# Design review: a minibinder against a RidA family protein

The target was a RidA family protein from the Terrabacteria group, possibly a single domain of it.

Target sequence: MASPISQGTRFGNLVFVSGMGPLDPETKQLTATDIEGQVRSTLDNVDAVLQAGGSSLANTLKVNCYLRDMGDFPVWNKVFKEYFPGDPPARTTVQASAPREGVLVEIEAIGCIPD

Starting minibinder: LPNASKADQKRLEKKLKKLRKMVRLSQGSEELKKKVKKEIEKFQAEVEGFDPNDPFIKEMQFAGRNMLKALLVEGVRDPDNPVQREQRKNQ

This is the structural model for those sequences.
């Protein structure tokens, strides 16, 4: 079945990443049940789409994160610092229900393709 | 295993930039993705010649793994991709 959305889009030097969840791209299964594992898996999926568009996590400009439970913010923030150790992107984090049962986090991003 | 010198870092970064472009341009073609996968694996093999505790090498290993995941991505719409332009003409 064809997806109703693109995983990402590119315009000029900007790459827009659709909201990603913590699913293994091959098996389509959750790879972790805890928030830390889910954030890591989700950021790796975001990076894969960024790279497919010619960008990377290091070239990320904006991150939007949607947490099912804002009590998970400290873990999210810890992993965020690890994945963005240099010049961090602009960031928004809010509470929102994820569309799939068992999913604790959804992340979308905008990256650039540097000159 | 040695740490990456500044010259090694510059060379590996240039290869990585080229590989990211190849990954992007492979979107829409399984044949191109197979060729690009071989090039990524060559890059990974070169990176393995350095000390895995070197922070720069850890960064290169991370990039290599995620480039392989990027080849599994099917849906990055890119109007400047020649493969996608050709596919649109045939629709």
């Amino acid at each position: 079945m064809a997806s109703p959305i693109s995983q990402g889009t590119r315009f000029g030097n900007l790459v827009f990443v659709s909201g990603m969840g913590p699913l293994d791209p091959e098996t389509k299964q959750l790879t972790a049940t805890d928030i830390e594992g889910q954030v890591r898996s989700t950021l790796d999926n975001v990076d894969a789409v960024l790279q497919a568009g010619g960008s990377s996590l290091a070239n990320t400009l904006k991150v939007n994160c949607y947490l099912r439970d804002m009590g998970d913010f400290p873990v999210w923030n810890k992993v965020f610092k690890e994945y963005f150790p240099g010049d961090p992107p602009a960031r928004t984090t809010v509470q929102a229900s994820a569309p799939r049962e068992g999913v604790l986090v959804e992340i979308e991003a905008i990256g650039c393709i540097p000159d | 295993l040695p740490n990456a010198s500044k010259a090694d870092q510059k060379r590996l970064e240039k290869k990585l930039k080229k590989l990211r472009k190849m990954v992007r341009l492979s979107q829409g073609s399984e044949e191109l993705k197979k060729k690009v996968k071989k090039e990524i694996e060559k890059f990974q093999a070169e990176v393995e010649g350095f000390d895995p505790n070197d922070p720069f090498i850890k960064e290169m290993q991370f990039a290599g793994r995620n480039m392989l995941k990027a080849l599994l991505v099917e849906g990055v719409r890119d109007p400047d991709n020649p493969v996608q332009r050709e596919q649109r003409k045939n629709q």

All structures here were modeled, and every statement about binding is a prediction drawn from those models, not a measurement.

## The binder's loop and flanking helices

The first candidate, G75A, was computed to be unfavorable relative to the starting design. G75 sat in the loop after the binder's third helix, where its backbone hydrogen-bonded to target Q7 and G8. With alanine, the complex could not be placed reliably, so there were no new contacts to explain the loss. The starting design remained the reference.

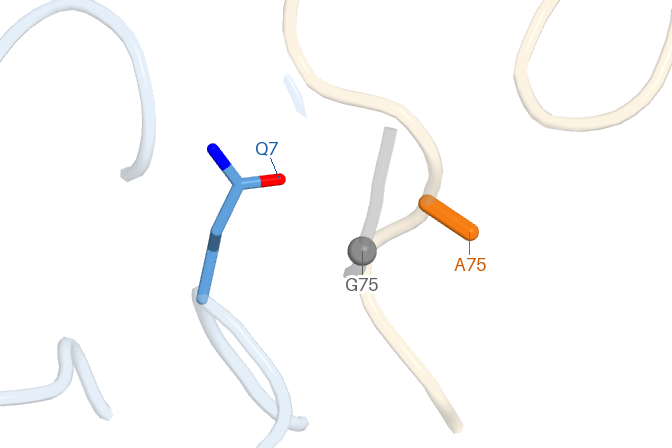
G75A beside target Q7, with the old side chain in gray, the new one in orange and target residues in blue, as in all the close-ups. Each close-up shows one of several predicted models, with close polar atoms joined by dashes; only those that persist from model to model count as bonds in the text.

E59R was computed to be favorable and became the reference. This position in the binder's third helix made no consistent contact with the target as either glutamate or arginine. Reversing the charge may have altered the helix or its longer-range electrostatics, but the contacts did not account for the gain.

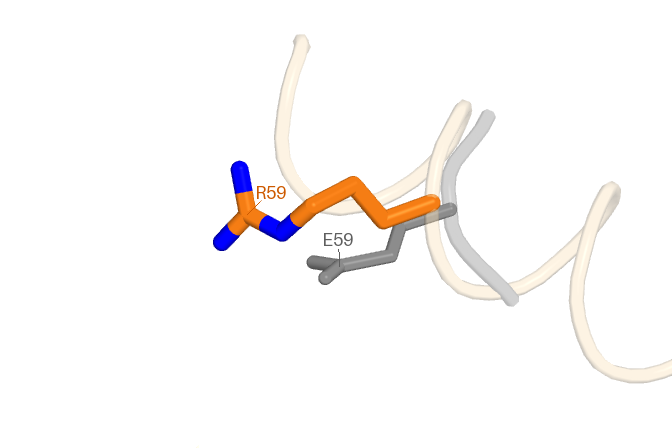
E59R, with no target residue near enough to be drawn.

For R24H/E74A/D78Q, the computed effect was unfavorable, and the mutations were dropped. Binder R24, in the first helix, had lain against target R10, G53 and G54, despite sharing a positive charge with R10. In the binder's loop, the E74 backbone had hydrogen-bonded to target Q7, and D78 had formed a salt bridge with target R10. The candidate had no dependable binding mode. Losing the salt bridge plausibly contributed, since glutamine carries no charge, but the three effects could not be separated.

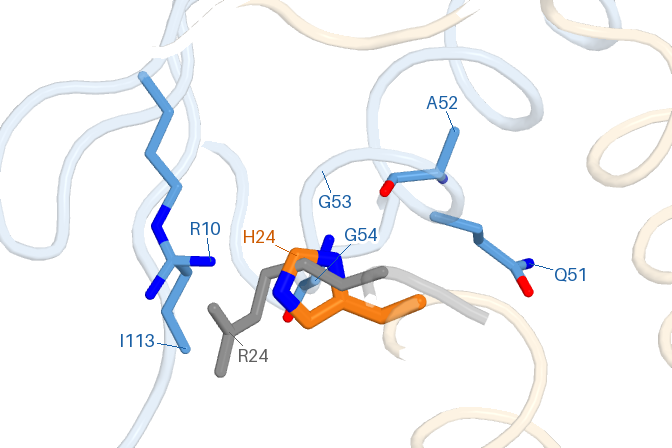
R24H with target R10, Q51, A52, G53, G54 and I113.

K17R was computed to be about neutral, leaving the reference as it was. In the reference, this lysine in the binder's first helix only grazed P114 and D115 at the target's C-terminus, and arginine made no lasting contact. A salt bridge appeared elsewhere, between binder D80 and target R10, without a net benefit.

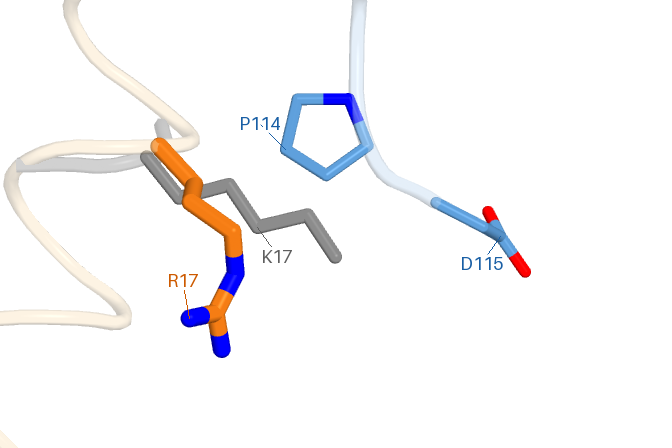
K17R near target P114 and D115.

## The binder's third helix and the target's helical face

A63L came out of the computation as unfavorable and was not kept. The backbone of binder A63 had hydrogen-bonded to Q51 in the target helix, and with leucine the model settled on no trustworthy arrangement. A backbone bond implies a close approach, so there may have been too little room for the larger side chain.

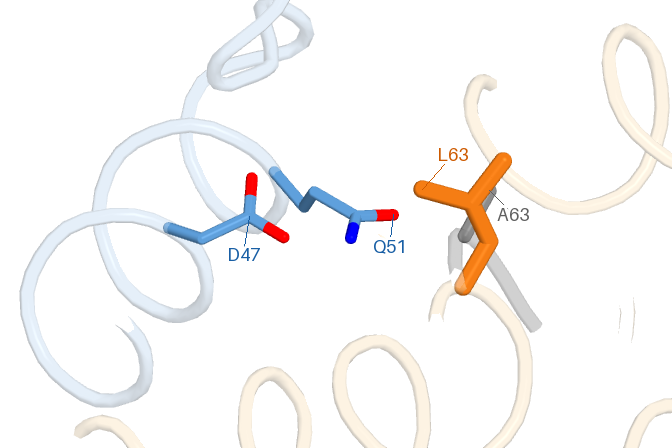
A63L beside target D47 and Q51.

One position earlier, F62L was computed to be strongly favorable, and it became the new reference. The binder's phenylalanine had rested against target L57 and Y83, whereas leucine kept only Y83. Elsewhere, binder N66 gained a hydrogen bond to target D44 and binder D80 a salt bridge with target R10, while binder R20 lost a hydrogen bond to target S56. Leucine remains hydrophobic but is smaller than the aromatic ring, which may have let the helix seat better and brought its polar neighbors into reach.

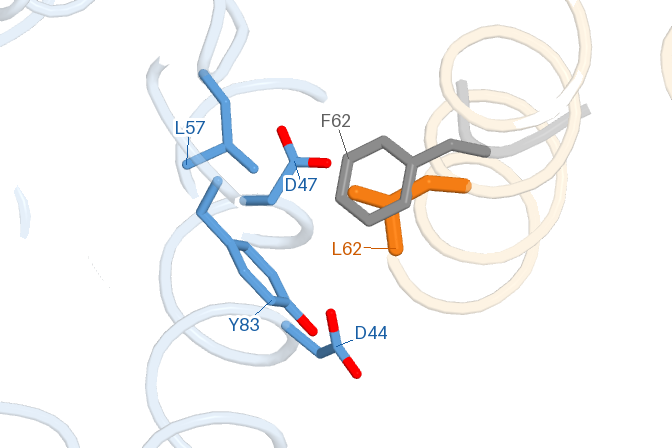
F62L with target D44, D47, L57 and Y83.

## Around target A52 and the neighboring strand

The computed outcome of R24L/A70L/V73M was strongly unfavorable, so the reference stood. Binder A70 had fitted against target A48, Q51 and A52, and binder V73 against target Q7, A48, V49 and A52. Binder R24 had covered target R10, G53 and G54. No reliable pose emerged for the candidate. Longer side chains at 70 and 73 could have crowded the target helix, though replacing R24 could also have been responsible.

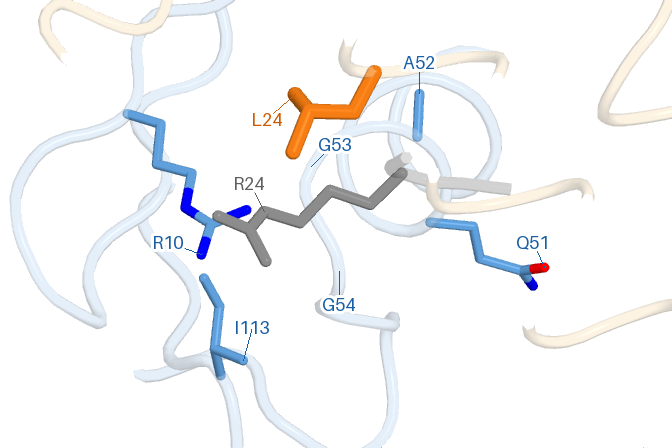
R24L with target R10, Q51, A52, G53, G54 and I113.

A70S/V73I/V76F was computed to be favorable, and all three mutations entered the reference. Binder S70 kept alanine's contacts with target A48, Q51 and A52, and binder I73 held on to target Q7, V49 and A52 but not A48. The largest change in contacts came at binder position 76. Valine had reached only target G8 and A52, while phenylalanine also reached T9, R10, V15, V49 and G53, spanning the target's strands and helix.

Binder R20 also gained contact with target G54, and binder K69 with target P25, although binder G75 lost its backbone bond to target G8. The ring filling a partly hydrophobic hollow was an attractive explanation for the gain, but no mutation here was tested alone.

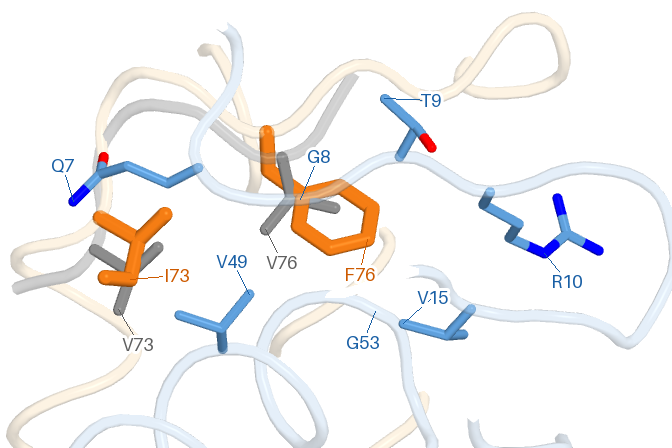
V76F and V73I among target Q7, G8, T9, R10, V15, V49 and G53.

R20Q/L62I/F76Q proved strongly unfavorable in the computation and was discarded. Binder R20 had rested on target G54 and S56, and glutamine merely skimmed that area. Binder I62 lost target Y83 and only brushed D44 and D47. Binder Q76 retained just target G8 and A52, as valine had. A new contact between binder D80 and target R10 did not compensate. Any of the three mutations could have contributed: glutamine is shorter than arginine, isoleucine branches closer to the backbone than leucine, and a polar amide poorly replaces an aromatic ring.

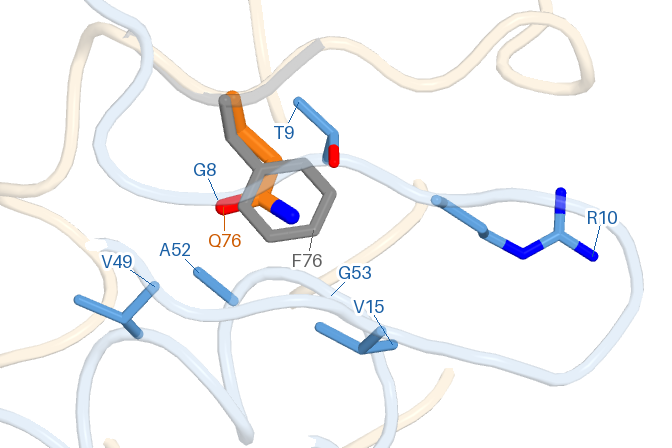
F76Q with target G8, T9, R10, V15, V49, A52 and G53.

The computation rated K17M/V23I/D78E unfavorable, and the reference was retained. Binder K17 had by now formed a hydrogen bond to the backbone of target D115, which methionine, in only glancing contact with P114 and D115, could not replace. Binder I23 touched target A52 as valine had, and binder E78 preserved the salt bridge with target R10. Binder R77 gained contact with target S6, but binder D80 lost its own salt bridge to R10. The lost polar bonds may have mattered, although no single mutation could be blamed.

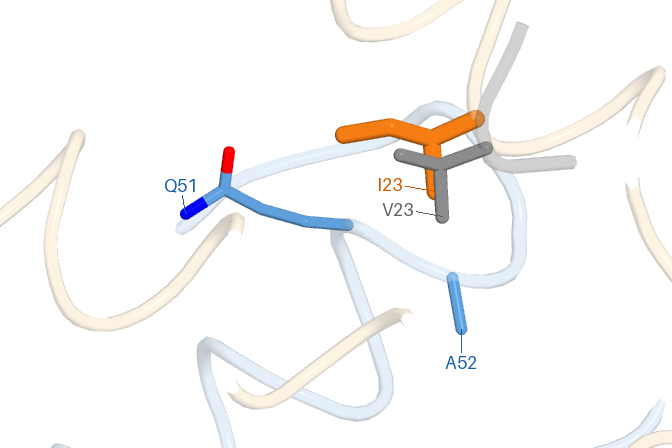
V23I beside target Q51 and A52.

Q44K/S70A/G75K was computed to make little difference and was not carried forward. Binder position 44, in the second helix, stayed clear of the target, and alanine at 70 touched the same residues as serine. Binder K75 kept the backbone bonds to target Q7, added a hydrogen bond to the backbone of target S3 and leaned against target S6. Serine at 70 thus looked dispensable. Glycine at 75 was not essential in this setting either, despite the earlier G75A result; the surrounding loop had changed since then, and lysine offered contacts that alanine could not.

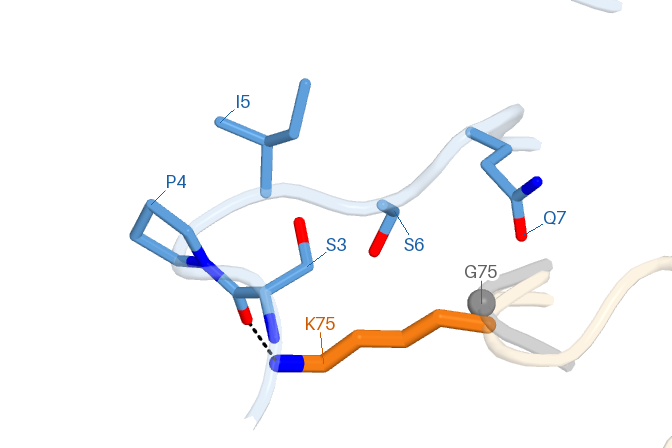
G75K alongside target S3, P4, I5, S6 and Q7.

## The binder's first two helices and the interface rim

With K35E, the computed effect was essentially neutral, and the reference did not change. Neither lysine nor glutamate at this position in the binder's second helix engaged the target, which fitted its tolerance of a charge reversal.

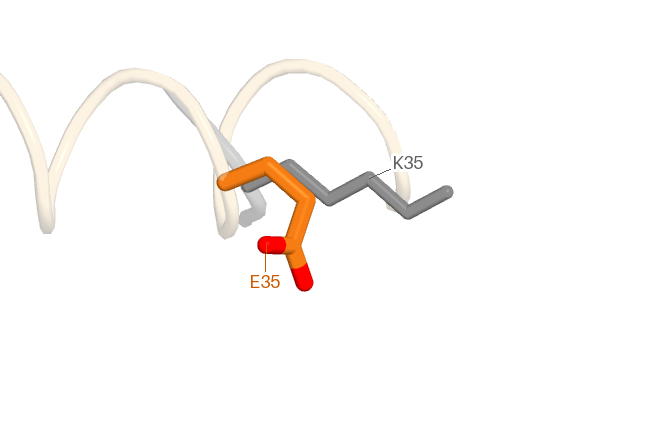
K35E, with no target residue within drawing range.

M22K was likewise computed to be about neutral and was left out. This position in the binder's first helix had no persistent target contact before or after. Binder Q27 came to touch target A52, with no evident benefit.

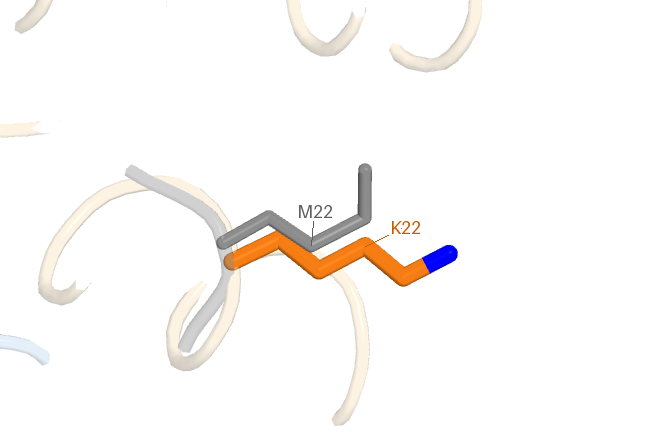
M22K, shown without target residues because none lies close.

R20M was computed to be unfavorable, so arginine stayed. Binder R20 had lain against G54 and S56 in the loop following the target helix. Methionine made only faint contacts with target Q51, G54, S55, S56, N59 and P114, while binder Q27 again met target A52. Glutamine had also sat loosely here, which suggested that arginine's reach and charged tip suited this polar surface better than either replacement.

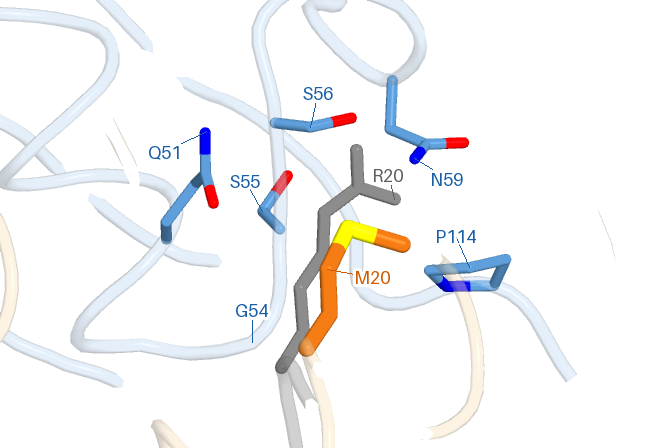
R20M near target Q51, G54, S55, S56, N59 and P114.

No appreciable change was computed for K42A, which was not adopted. Neither side chain at this site in the binder's second helix made stable contact with the target, so shortening it removed nothing from the interface.

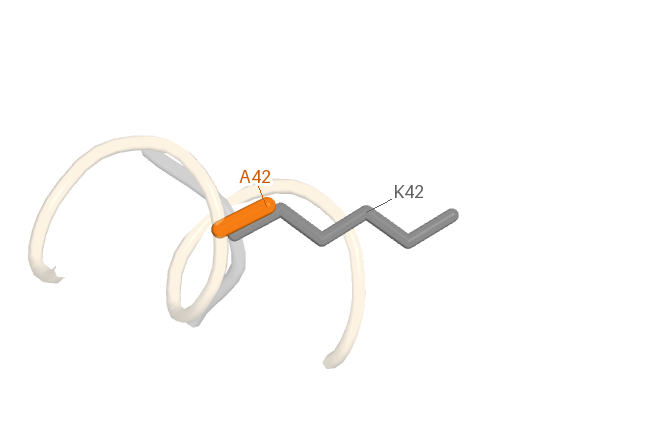
K42A, with no target residue close enough to show.

K17R, tried on the current reference, was again computed to be roughly neutral and was not kept. Binder K17 had hydrogen-bonded to the backbone of target D115, whereas arginine found no regular partner. That bond therefore seemed to be worth little, making it a weaker explanation for the K17M/V23I/D78E result.

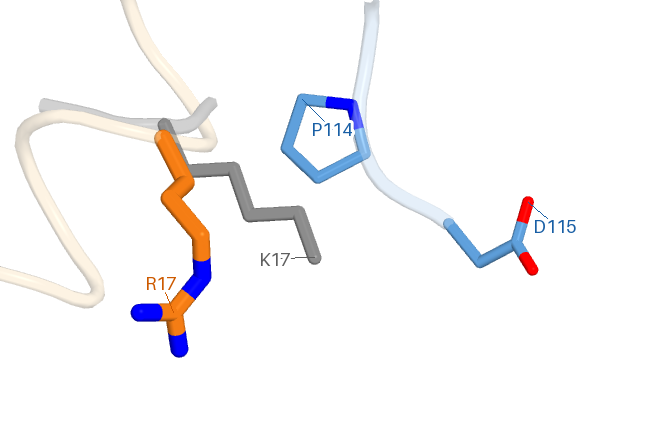
K17R next to target P114 and D115.

For K69A, the computed outcome was about even, and lysine remained. Binder K69, in the third helix, had touched target P25 and A48, while alanine just grazed A48. The lysine's contacts were apparently peripheral, since they could be given up at no clear cost.

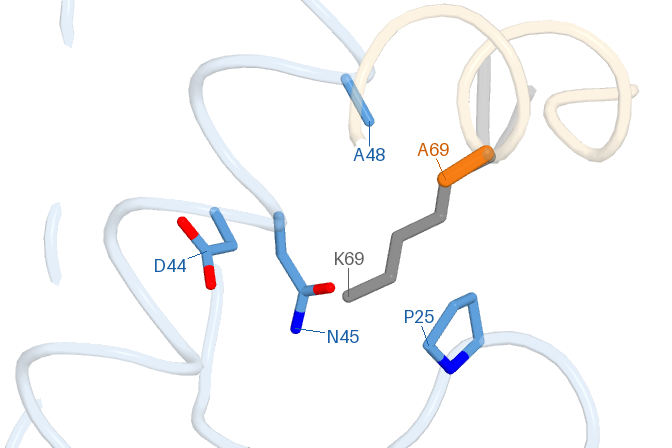
K69A with target P25, D44, N45 and A48.

## What the target wants from a binder

The best design carried E59R/F62L/A70S/V73I/V76F. It was computed to be much more favorable than the start, and its interface was predicted with confidence.

Final minibinder: LPNASKADQKRLEKKLKKLRKMVRLSQGSEELKKKVKKEIEKFQAEVEGFDPNDPFIKRMQLAGRNMLKSLLIEGFRDPDNPVQREQRKNQ

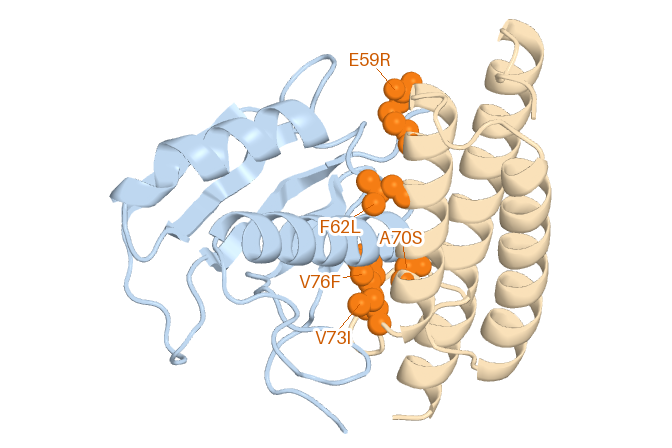
The whole final complex, with the target in pale blue, the binder in pale orange and the side chains that differ from the start as orange spheres.

Along the target helix from D44 to G53, the predictions favor a close fit with modest side chains. They favor leucine over phenylalanine at binder 62, against target Y83, the largest gain traced to a single mutation. The best design also has alanine at 63, asparagine at 66 bonding to target D44 and D47, and methionine at 67 against target Q51. Alanine or serine appears to suit binder 70, and valine or isoleucine 73.

Along the target strand, the predictions favor a loop whose backbone pairs with Q7, G8 and R10 through binder positions 75 and 77. They also favor phenylalanine at binder 76, between strands and helix, and acidic residues at 78 and 80 facing target R10, though these preferences rest on combined mutations and modeled contacts. Arginine is favored at binder 20, against target G54 and S56, and for reasons the contacts do not show, at binder 59.

The predictions argue against leucine at binder 63, methionine at 20 and, in the original loop, alanine at 75. Replacing R24, putting leucine at 70 or methionine at 73, and using isoleucine at 62 or glutamine at 76 also warrant caution, though each was tried only alongside other mutations. Binder positions 22, 35, 42, 44 and 69 tolerated the changes tried, as did 17 with arginine, so they look like the places to adjust other properties at little cost to predicted binding.